# Substitutions in a minibinder against an Hsp20/alpha crystallin family protein

The target is an Hsp20/alpha crystallin family protein from Natrialbaceae.

Target sequence: MSPSTFARTGAFRTRIVHDRDGDRVAFVVDAIPATADDVRVEAGSSRVRIRIRTDAREYDRTFPSPSGQYFTDERSAVLTNGILTVTVGTAGRPRP

Starting binder sequence: SEEAEKYIKELAKEVAKVFRKIIGKKEADFMVEIGLILAKDYPEDAIEIFERLLKNPKADGIN

Predicted structure:
Amino acid sequence: MSPSTFARTGAFRTRIVHDRDGDRVAFVVDAIPATADDVRVEAGSSRVRIRIRTDAREYDRTFPSPSGQYFTDERSAVLTNGILTVTVGTAGRPRP
Amino acid sequence: SEEAEKYIKELAKEVAKVFRKIIGKKEADFMVEIGLILAKDYPEDAIEIFERLLKNPKADGIN
């Protein structure tokens, strides 16, 4: 089995995916060996906080909304085979 | 490479198909979009993500 760059660290590696043509941001975390009960996600219009707590390690990161944008109420978090995908909608701030 | 790009596209089709039933079409299509965007700069990561999604295709909701 070849080691993968994404999974090699064991440090809850995170990739942030900005869809410049879309209206969402995704935070993709290699969360192995976390289970759903280990994960808490808090989202507001200006920030998203992802916390993962296992016996061995703890992950606590807060991500601001992109410049000129806010996070909408369209949000989800899904854990599949150790991959946590937190998806949050984004919108531009209204102009006067 | 062309072969890696073709493989990533095949994985993406399978992820969309499988996860459509689990999390719905809109969310499955976005999951695939995320992986394809990631593949532009990190093709190895995209492959691993898609393969792990397919290895045990279940979805645990958070919150």

All structures here are computed models, and all effects on binding are predicted from them rather than measured.

## Isoleucine in place of Phe30

With isoleucine in place of Phe30, in helix 2, the binder is predicted to bind far more tightly. Phenylalanine lies against target Arg24 and Thr87, whereas isoleucine keeps only the Arg24 contact. A compact hydrophobic side chain may fit here more comfortably than a ring, even though it touches less. This variant becomes the baseline, the design on which further substitutions are made and against which they are judged.

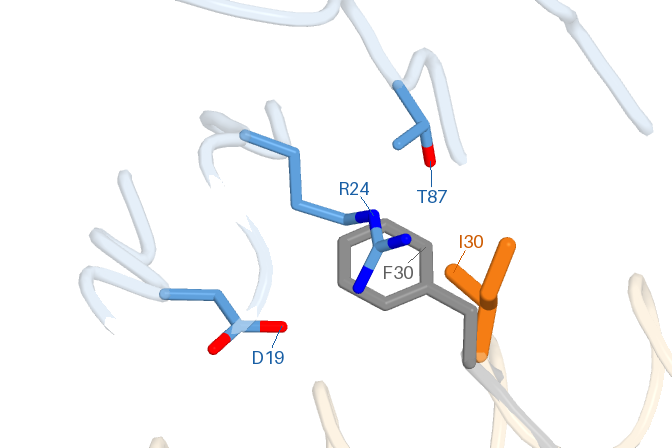
Isoleucine (orange) in place of Phe30 (gray), with target Asp19, Arg24 and Thr87 in blue. These views use one predicted model apiece and draw its polar contacts as dashes; some don't hold up in repeat predictions, and the text doesn't count them.

## Isoleucine in place of Asp45

Isoleucine in place of Asp45, in helix 3, leaves the ranking about the same. Aspartate touches target Phe6 and forms a salt bridge with target Arg15. Isoleucine rests against both but carries no charge, so the new packing may roughly repay the lost bridge. The baseline keeps Asp45.

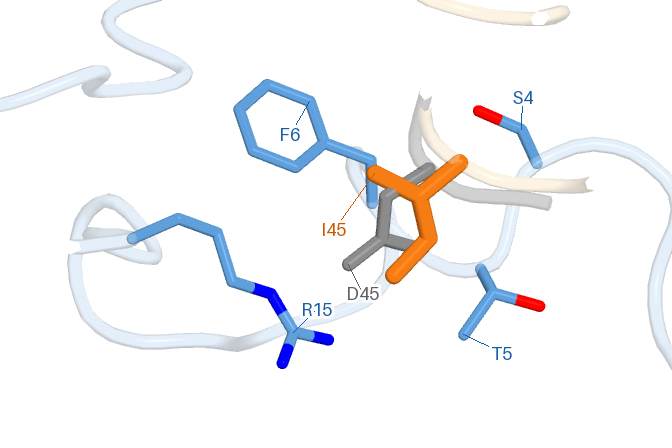
Isoleucine in place of Asp45, with target Phe6 and Arg15.

## Leucine in place of Ile49

The variant with leucine in place of Ile49, also in helix 3, ranks lower. Isoleucine reaches both Phe6 and Ile83 of the target, while leucine meets only Ile83. The two side chains are isomers, which suggests that the position of the branch matters here. Ile49 stays.

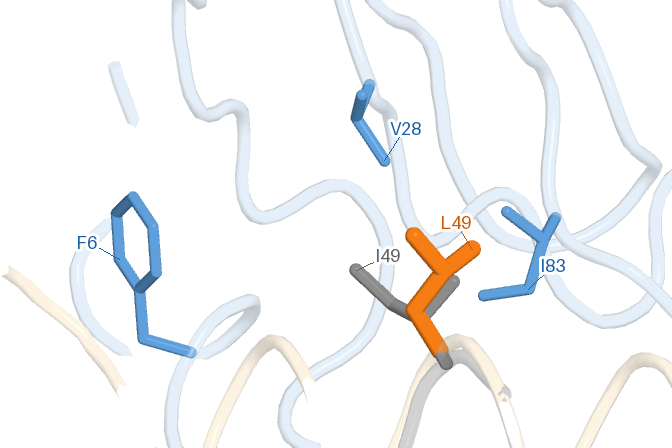
Leucine in place of Ile49, with target Phe6, Val28 and Ile83.

## Leucine in place of Asp45

Leucine in place of Asp45 makes little difference to predicted binding. It trades the salt bridge to target Arg15 for packing against that residue, and it loses touch with target Phe6. Again a hydrophobic contact seems able to stand in for the charge pair without bettering it, and the baseline is unchanged.

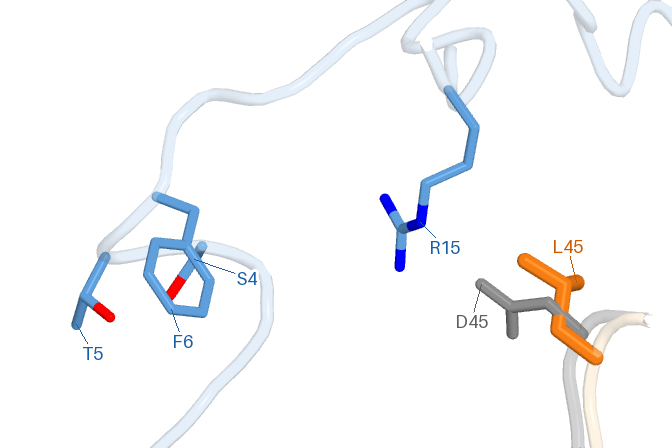
Leucine in place of Asp45, with target Phe6 and Arg15.

## Serine in place of Phe19

The modelled interface deteriorates sharply with serine in place of Phe19, in helix 1. The ring rests on target Thr80, but the small, polar serine finds no lasting partner. Hydrogen bonds from binder Arg52 to the backbone of target Asn81, and from the backbone of binder Lys58 to Thr80, also disappear. Phe19 may therefore help seat the binder against this target loop, and it is retained.

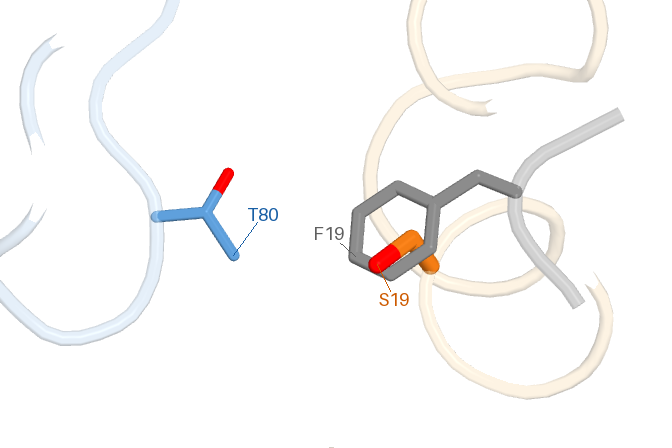
Serine in place of Phe19, with target Thr80.

## Histidine in place of Leu53

With histidine in place of Leu53, in helix 3, the design ranks about level with the baseline. Histidine keeps leucine's contact with target Thr80, adds target Ile83 and hydrogen-bonds to target Asn81. Meanwhile the backbone of binder Arg52 loses its own bond to Asn81, so gains and losses may cancel. The substitution is not carried forward.

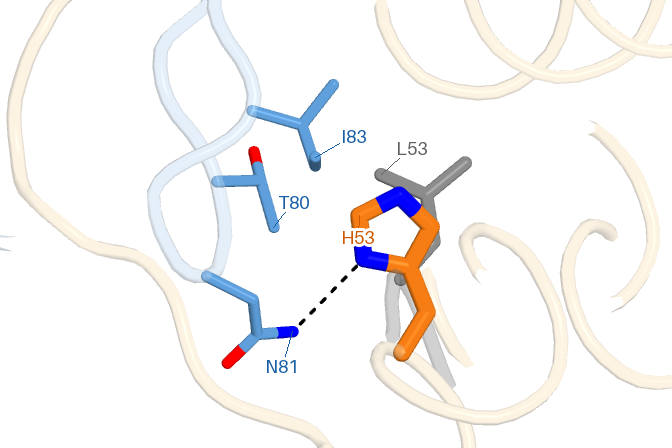
Histidine in place of Leu53, with target Thr80, Asn81 and Ile83.

## Tyrosine in place of Ile62

A binder with tyrosine in place of Ile62, in the C-terminal loop, is predicted to bind more weakly. Isoleucine nestles among target Ala36, Val39 and Ala77, and its backbone hydrogen-bonds to that of Ala77. Tyrosine lies on target Val78 instead, and the backbone bond passes to binder Asn63. The ring is probably too large for the original niche, and Ile62 remains.

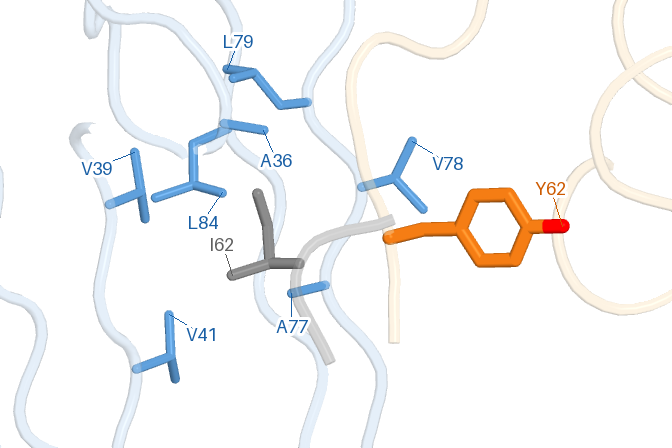
Tyrosine in place of Ile62, with target Ala36, Val39, Ala77 and Val78.

## Histidine in place of Phe19

Histidine in place of Phe19 ranks lower and is set aside. Both rings lie against target Thr80, so the contacts alone do not explain the difference. Taken with the larger loss for serine, the result suggests that this position prefers a large nonpolar surface, which histidine only partly supplies.

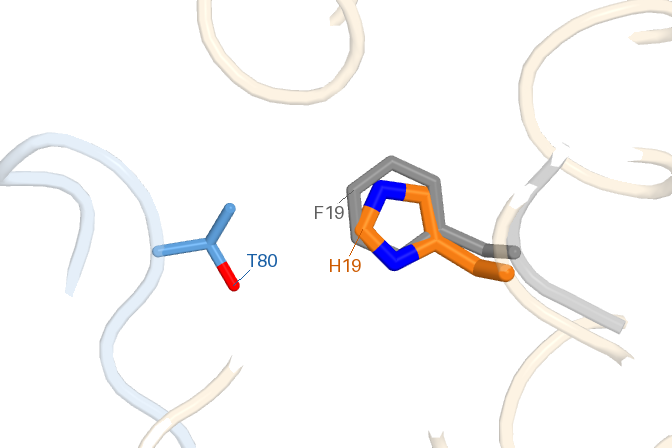
Histidine in place of Phe19, with target Thr80.

## Glutamate in place of Arg52

With glutamate in place of Arg52, in helix 3, the design is predicted to bind far more weakly. Arginine forms a salt bridge with target Asp30 and a hydrogen bond to the backbone of target Asn81. Glutamate loses both, though it still touches Asn81 and target Ile83, and binder Ile49 comes away from Ile83. A negative charge is likely a poor match for this acidic neighbourhood. The baseline keeps Arg52.

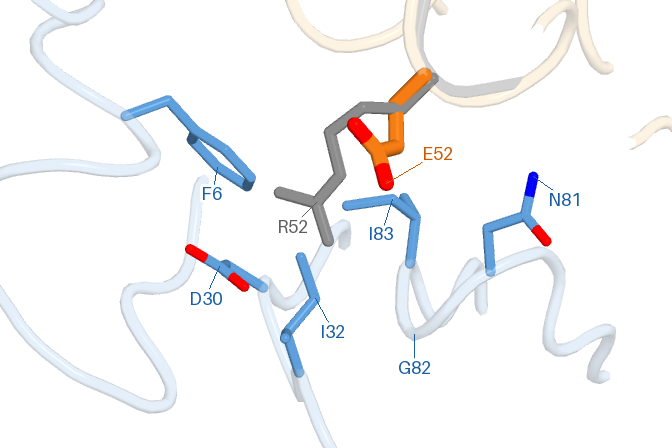
Glutamate in place of Arg52, with target Asp30, Asn81 and Ile83.

## Threonine in place of Ile30

Threonine in place of Ile30 makes the modelled interface deteriorate. Packing against target Arg24 gives way to a hydrogen bond, and farther off, binder Ile62 loses its backbone bond to target Ala77. Threonine branches as isoleucine does, but its polar contact apparently cannot replace the nonpolar one. Ile30 stays.

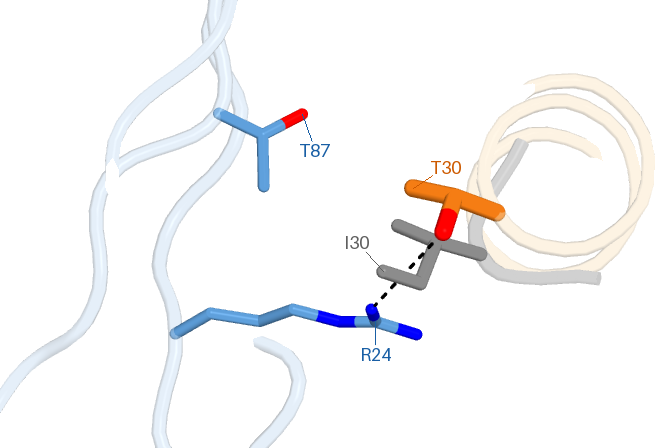
Threonine in place of Ile30, with target Arg24 and Thr87.

## Valine in place of Arg52

Valine in place of Arg52 ranks far lower. It still touches target Ile83, but the salt bridge to target Asp30 and the hydrogen bond to the backbone of target Asn81 are gone, and binder Ile49 again parts from Ile83. Since a neutral residue also fares badly, the loss of arginine's interactions probably matters more than charge repulsion. Arg52 is retained.

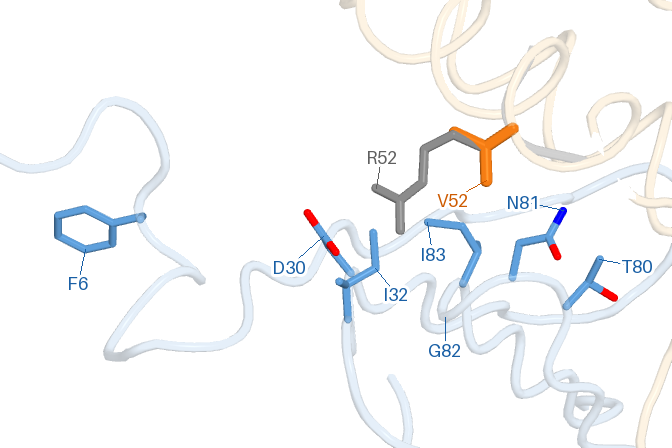
Valine in place of Arg52, with target Asp30, Asn81 and Ile83.

## Leucine in place of Ile34

The variant carrying leucine in place of Ile34, in helix 2, is predicted to bind more weakly. Leucine preserves the contacts with target Val17 and Ala26 and adds one with target Arg24, so no missing contact accounts for the result. Isoleucine's shape may simply suit these strands better, and it remains in the baseline.

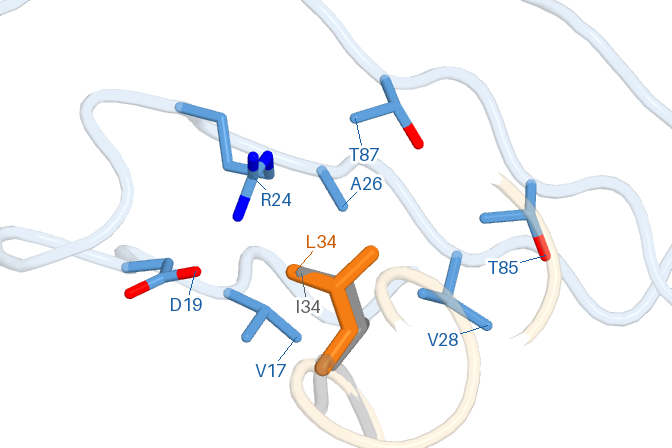
Leucine in place of Ile34, with target Val17, Arg24 and Ala26.

## Arginine in place of Ile62

With arginine in place of Ile62, the design ranks lower. Arginine only grazes target Ala77 and Val78, giving up isoleucine's packing among target Ala36, Val39 and Ala77 along with its backbone hydrogen bond. Like tyrosine, it seems too large and polar for this small hydrophobic site. Ile62 is kept.

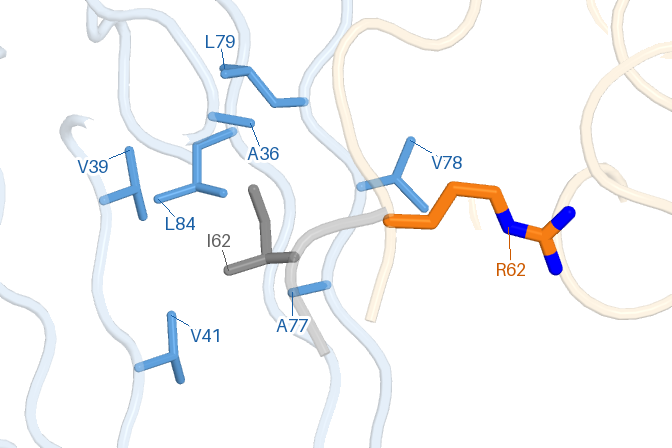
Arginine in place of Ile62, with target Ala36, Val39, Ala77 and Val78.

## Serine in place of Ile37

Serine in place of Ile37, in helix 2, causes the modelled interface to deteriorate greatly. Isoleucine sits against target Val17 and Asp19, whereas serine hardly reaches Val17. The shorter, polar side chain probably leaves part of the valine's nonpolar surface uncovered. The baseline holds on to Ile37.

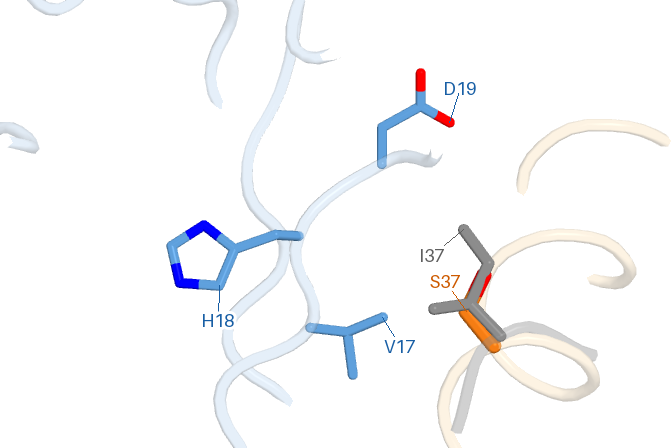
Serine in place of Ile37, with target Val17, His18 and Asp19.

## Glutamate in place of Asp45

With glutamate in place of Asp45, the binder is predicted to bind more tightly. Aspartate bridges only to target Arg15, while glutamate lies against target Arg13 and Arg15 and forms salt bridges with both. Binder Glu48 also pairs with Arg13, although binder positions 45 and 49 lose contact with target Phe6.

The extra methylene plausibly lets one side chain combine charge pairing with the arginine packing that isoleucine and leucine offer. This variant becomes the baseline, carrying Ile30 and Glu45.

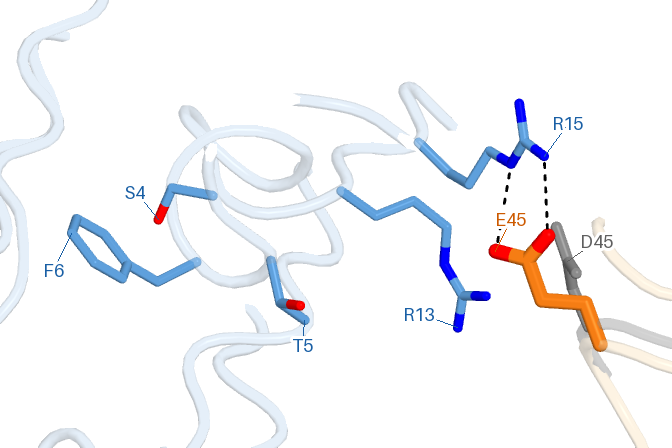
Glutamate in place of Asp45, with target Phe6, Arg13 and Arg15.

## Glutamate in place of Asp60

Predicted binding is essentially unchanged by glutamate in place of Asp60, in the C-terminal loop. Either residue touches target Ala36 and makes a backbone-to-backbone hydrogen bond with target Leu79. That bond uses no side-chain atoms, which may be why the added length matters little. Asp60 stays.

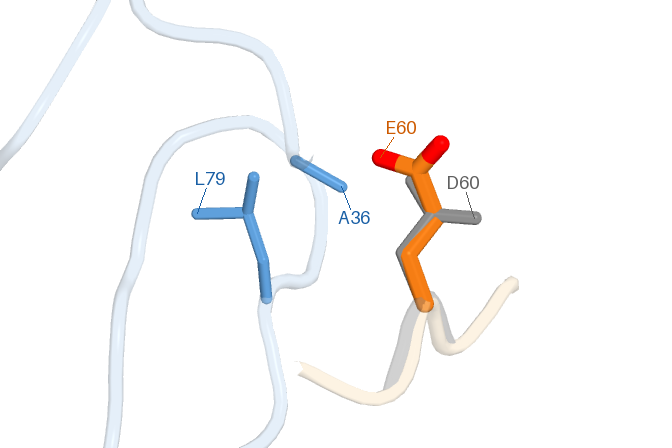
Glutamate in place of Asp60, with target Ala36 and Leu79.

## Phenylalanine in place of Ile30

Phenylalanine in place of Ile30, which restores the starting residue, ranks far lower. The ring touches target Asp19 and Thr87 as well as isoleucine's partner, target Arg24. Elsewhere binder Lys40 comes near the similarly charged target Arg20, and binder Asp60 leaves target Ala36. The ring's bulk may push the binder into a less favorable position despite the added contacts. The baseline keeps Ile30.

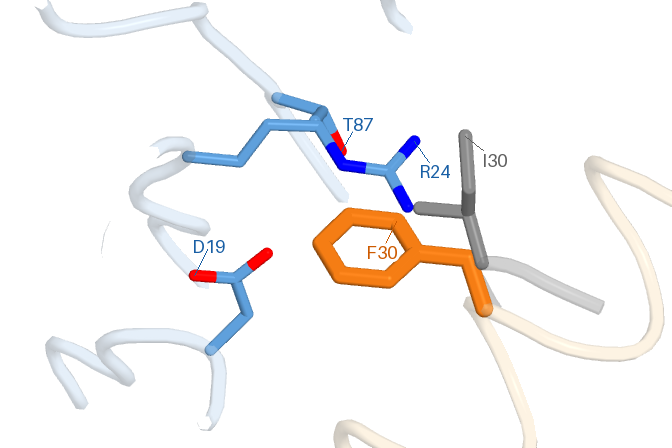
Phenylalanine in place of Ile30, with target Asp19, Arg24 and Thr87.

## Aspartate in place of Tyr42

A binder with aspartate in place of Tyr42, in the loop between helices 2 and 3, is predicted to bind far more weakly. Tyrosine lies against target Arg15, but aspartate makes no stable contact despite its complementary charge. Target Arg13 also loses its packing with binder Glu45 and its salt bridge with binder Glu48. The ring may help organize this arginine patch, and Tyr42 is retained.

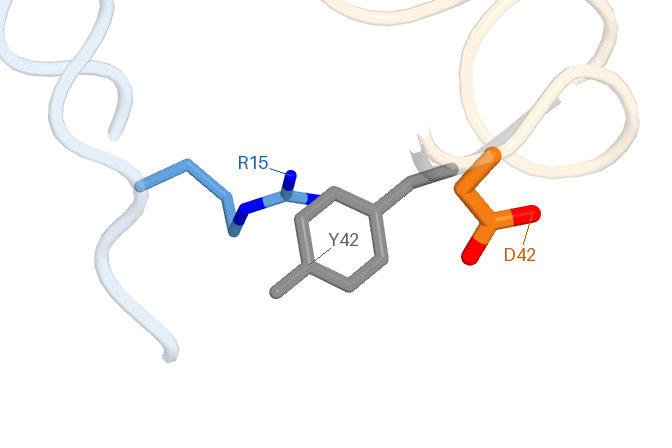
Aspartate in place of Tyr42, with target Arg15.

## Methionine in place of Leu53

The modelled interface improves with methionine in place of Leu53. Both side chains rest on target Thr80. Elsewhere binder Lys26 gains a salt bridge with target Glu74, and binder Asn56 loses contact with target Asn81. The local contacts do not explain the gain, though flexible methionine may settle more easily against the loop while staying nonpolar. This variant becomes the baseline.

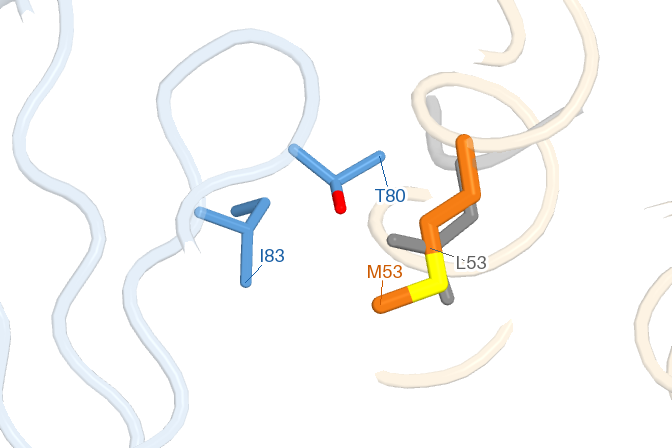
Methionine in place of Leu53, with target Thr80 and Ile83.

## The design with Ile30, Glu45 and Met53

The best design overall has isoleucine in place of Phe30, glutamate in place of Asp45 and methionine in place of Leu53. It ranks far higher than the start, and its interface is predicted with confidence.

Final binder sequence: SEEAEKYIKELAKEVAKVFRKIIGKKEADIMVEIGLILAKDYPEEAIEIFERMLKNPKADGIN

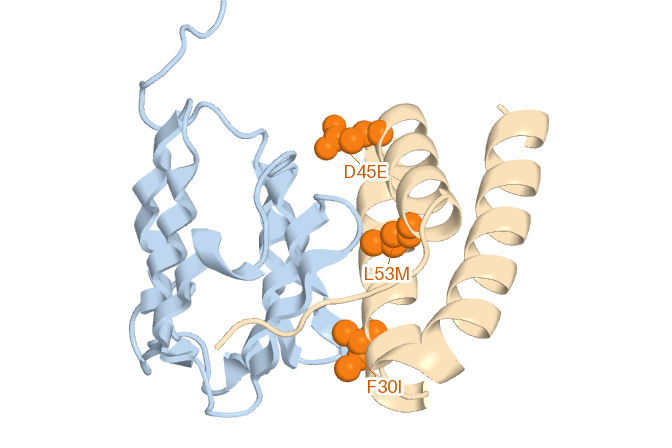
The final complex, with the target pale blue, the binder pale orange, and binder Ile30, Glu45 and Met53 as orange spheres.

## What this target wants from a binder

Along the target strands bearing Val17, Arg24 and Ala26, the predictions favor isoleucine at binder positions 30, 34 and 37. Shape appears to count alongside hydrophobicity, since phenylalanine at 30 and leucine at 34 add contacts yet rank lower. Isoleucine is also preferred at binder position 49, against target Ile83, and at 62, among target Ala36, Val39 and Ala77. Over target Thr80, the favored binder residues are Phe19 and Met53.

At the charged sites, the predictions favor long, complementary side chains: binder Arg52 for target Asp30, and binder Glu45 for target Arg13 and Arg15, with the ring of binder Tyr42 against Arg15.

The changes to avoid in the binder, according to these models, are polar replacements at 19, 30 and 37, bulky residues at 30 and 62, leucine at 34 and 49, aspartate at 42, and the loss of arginine at 52.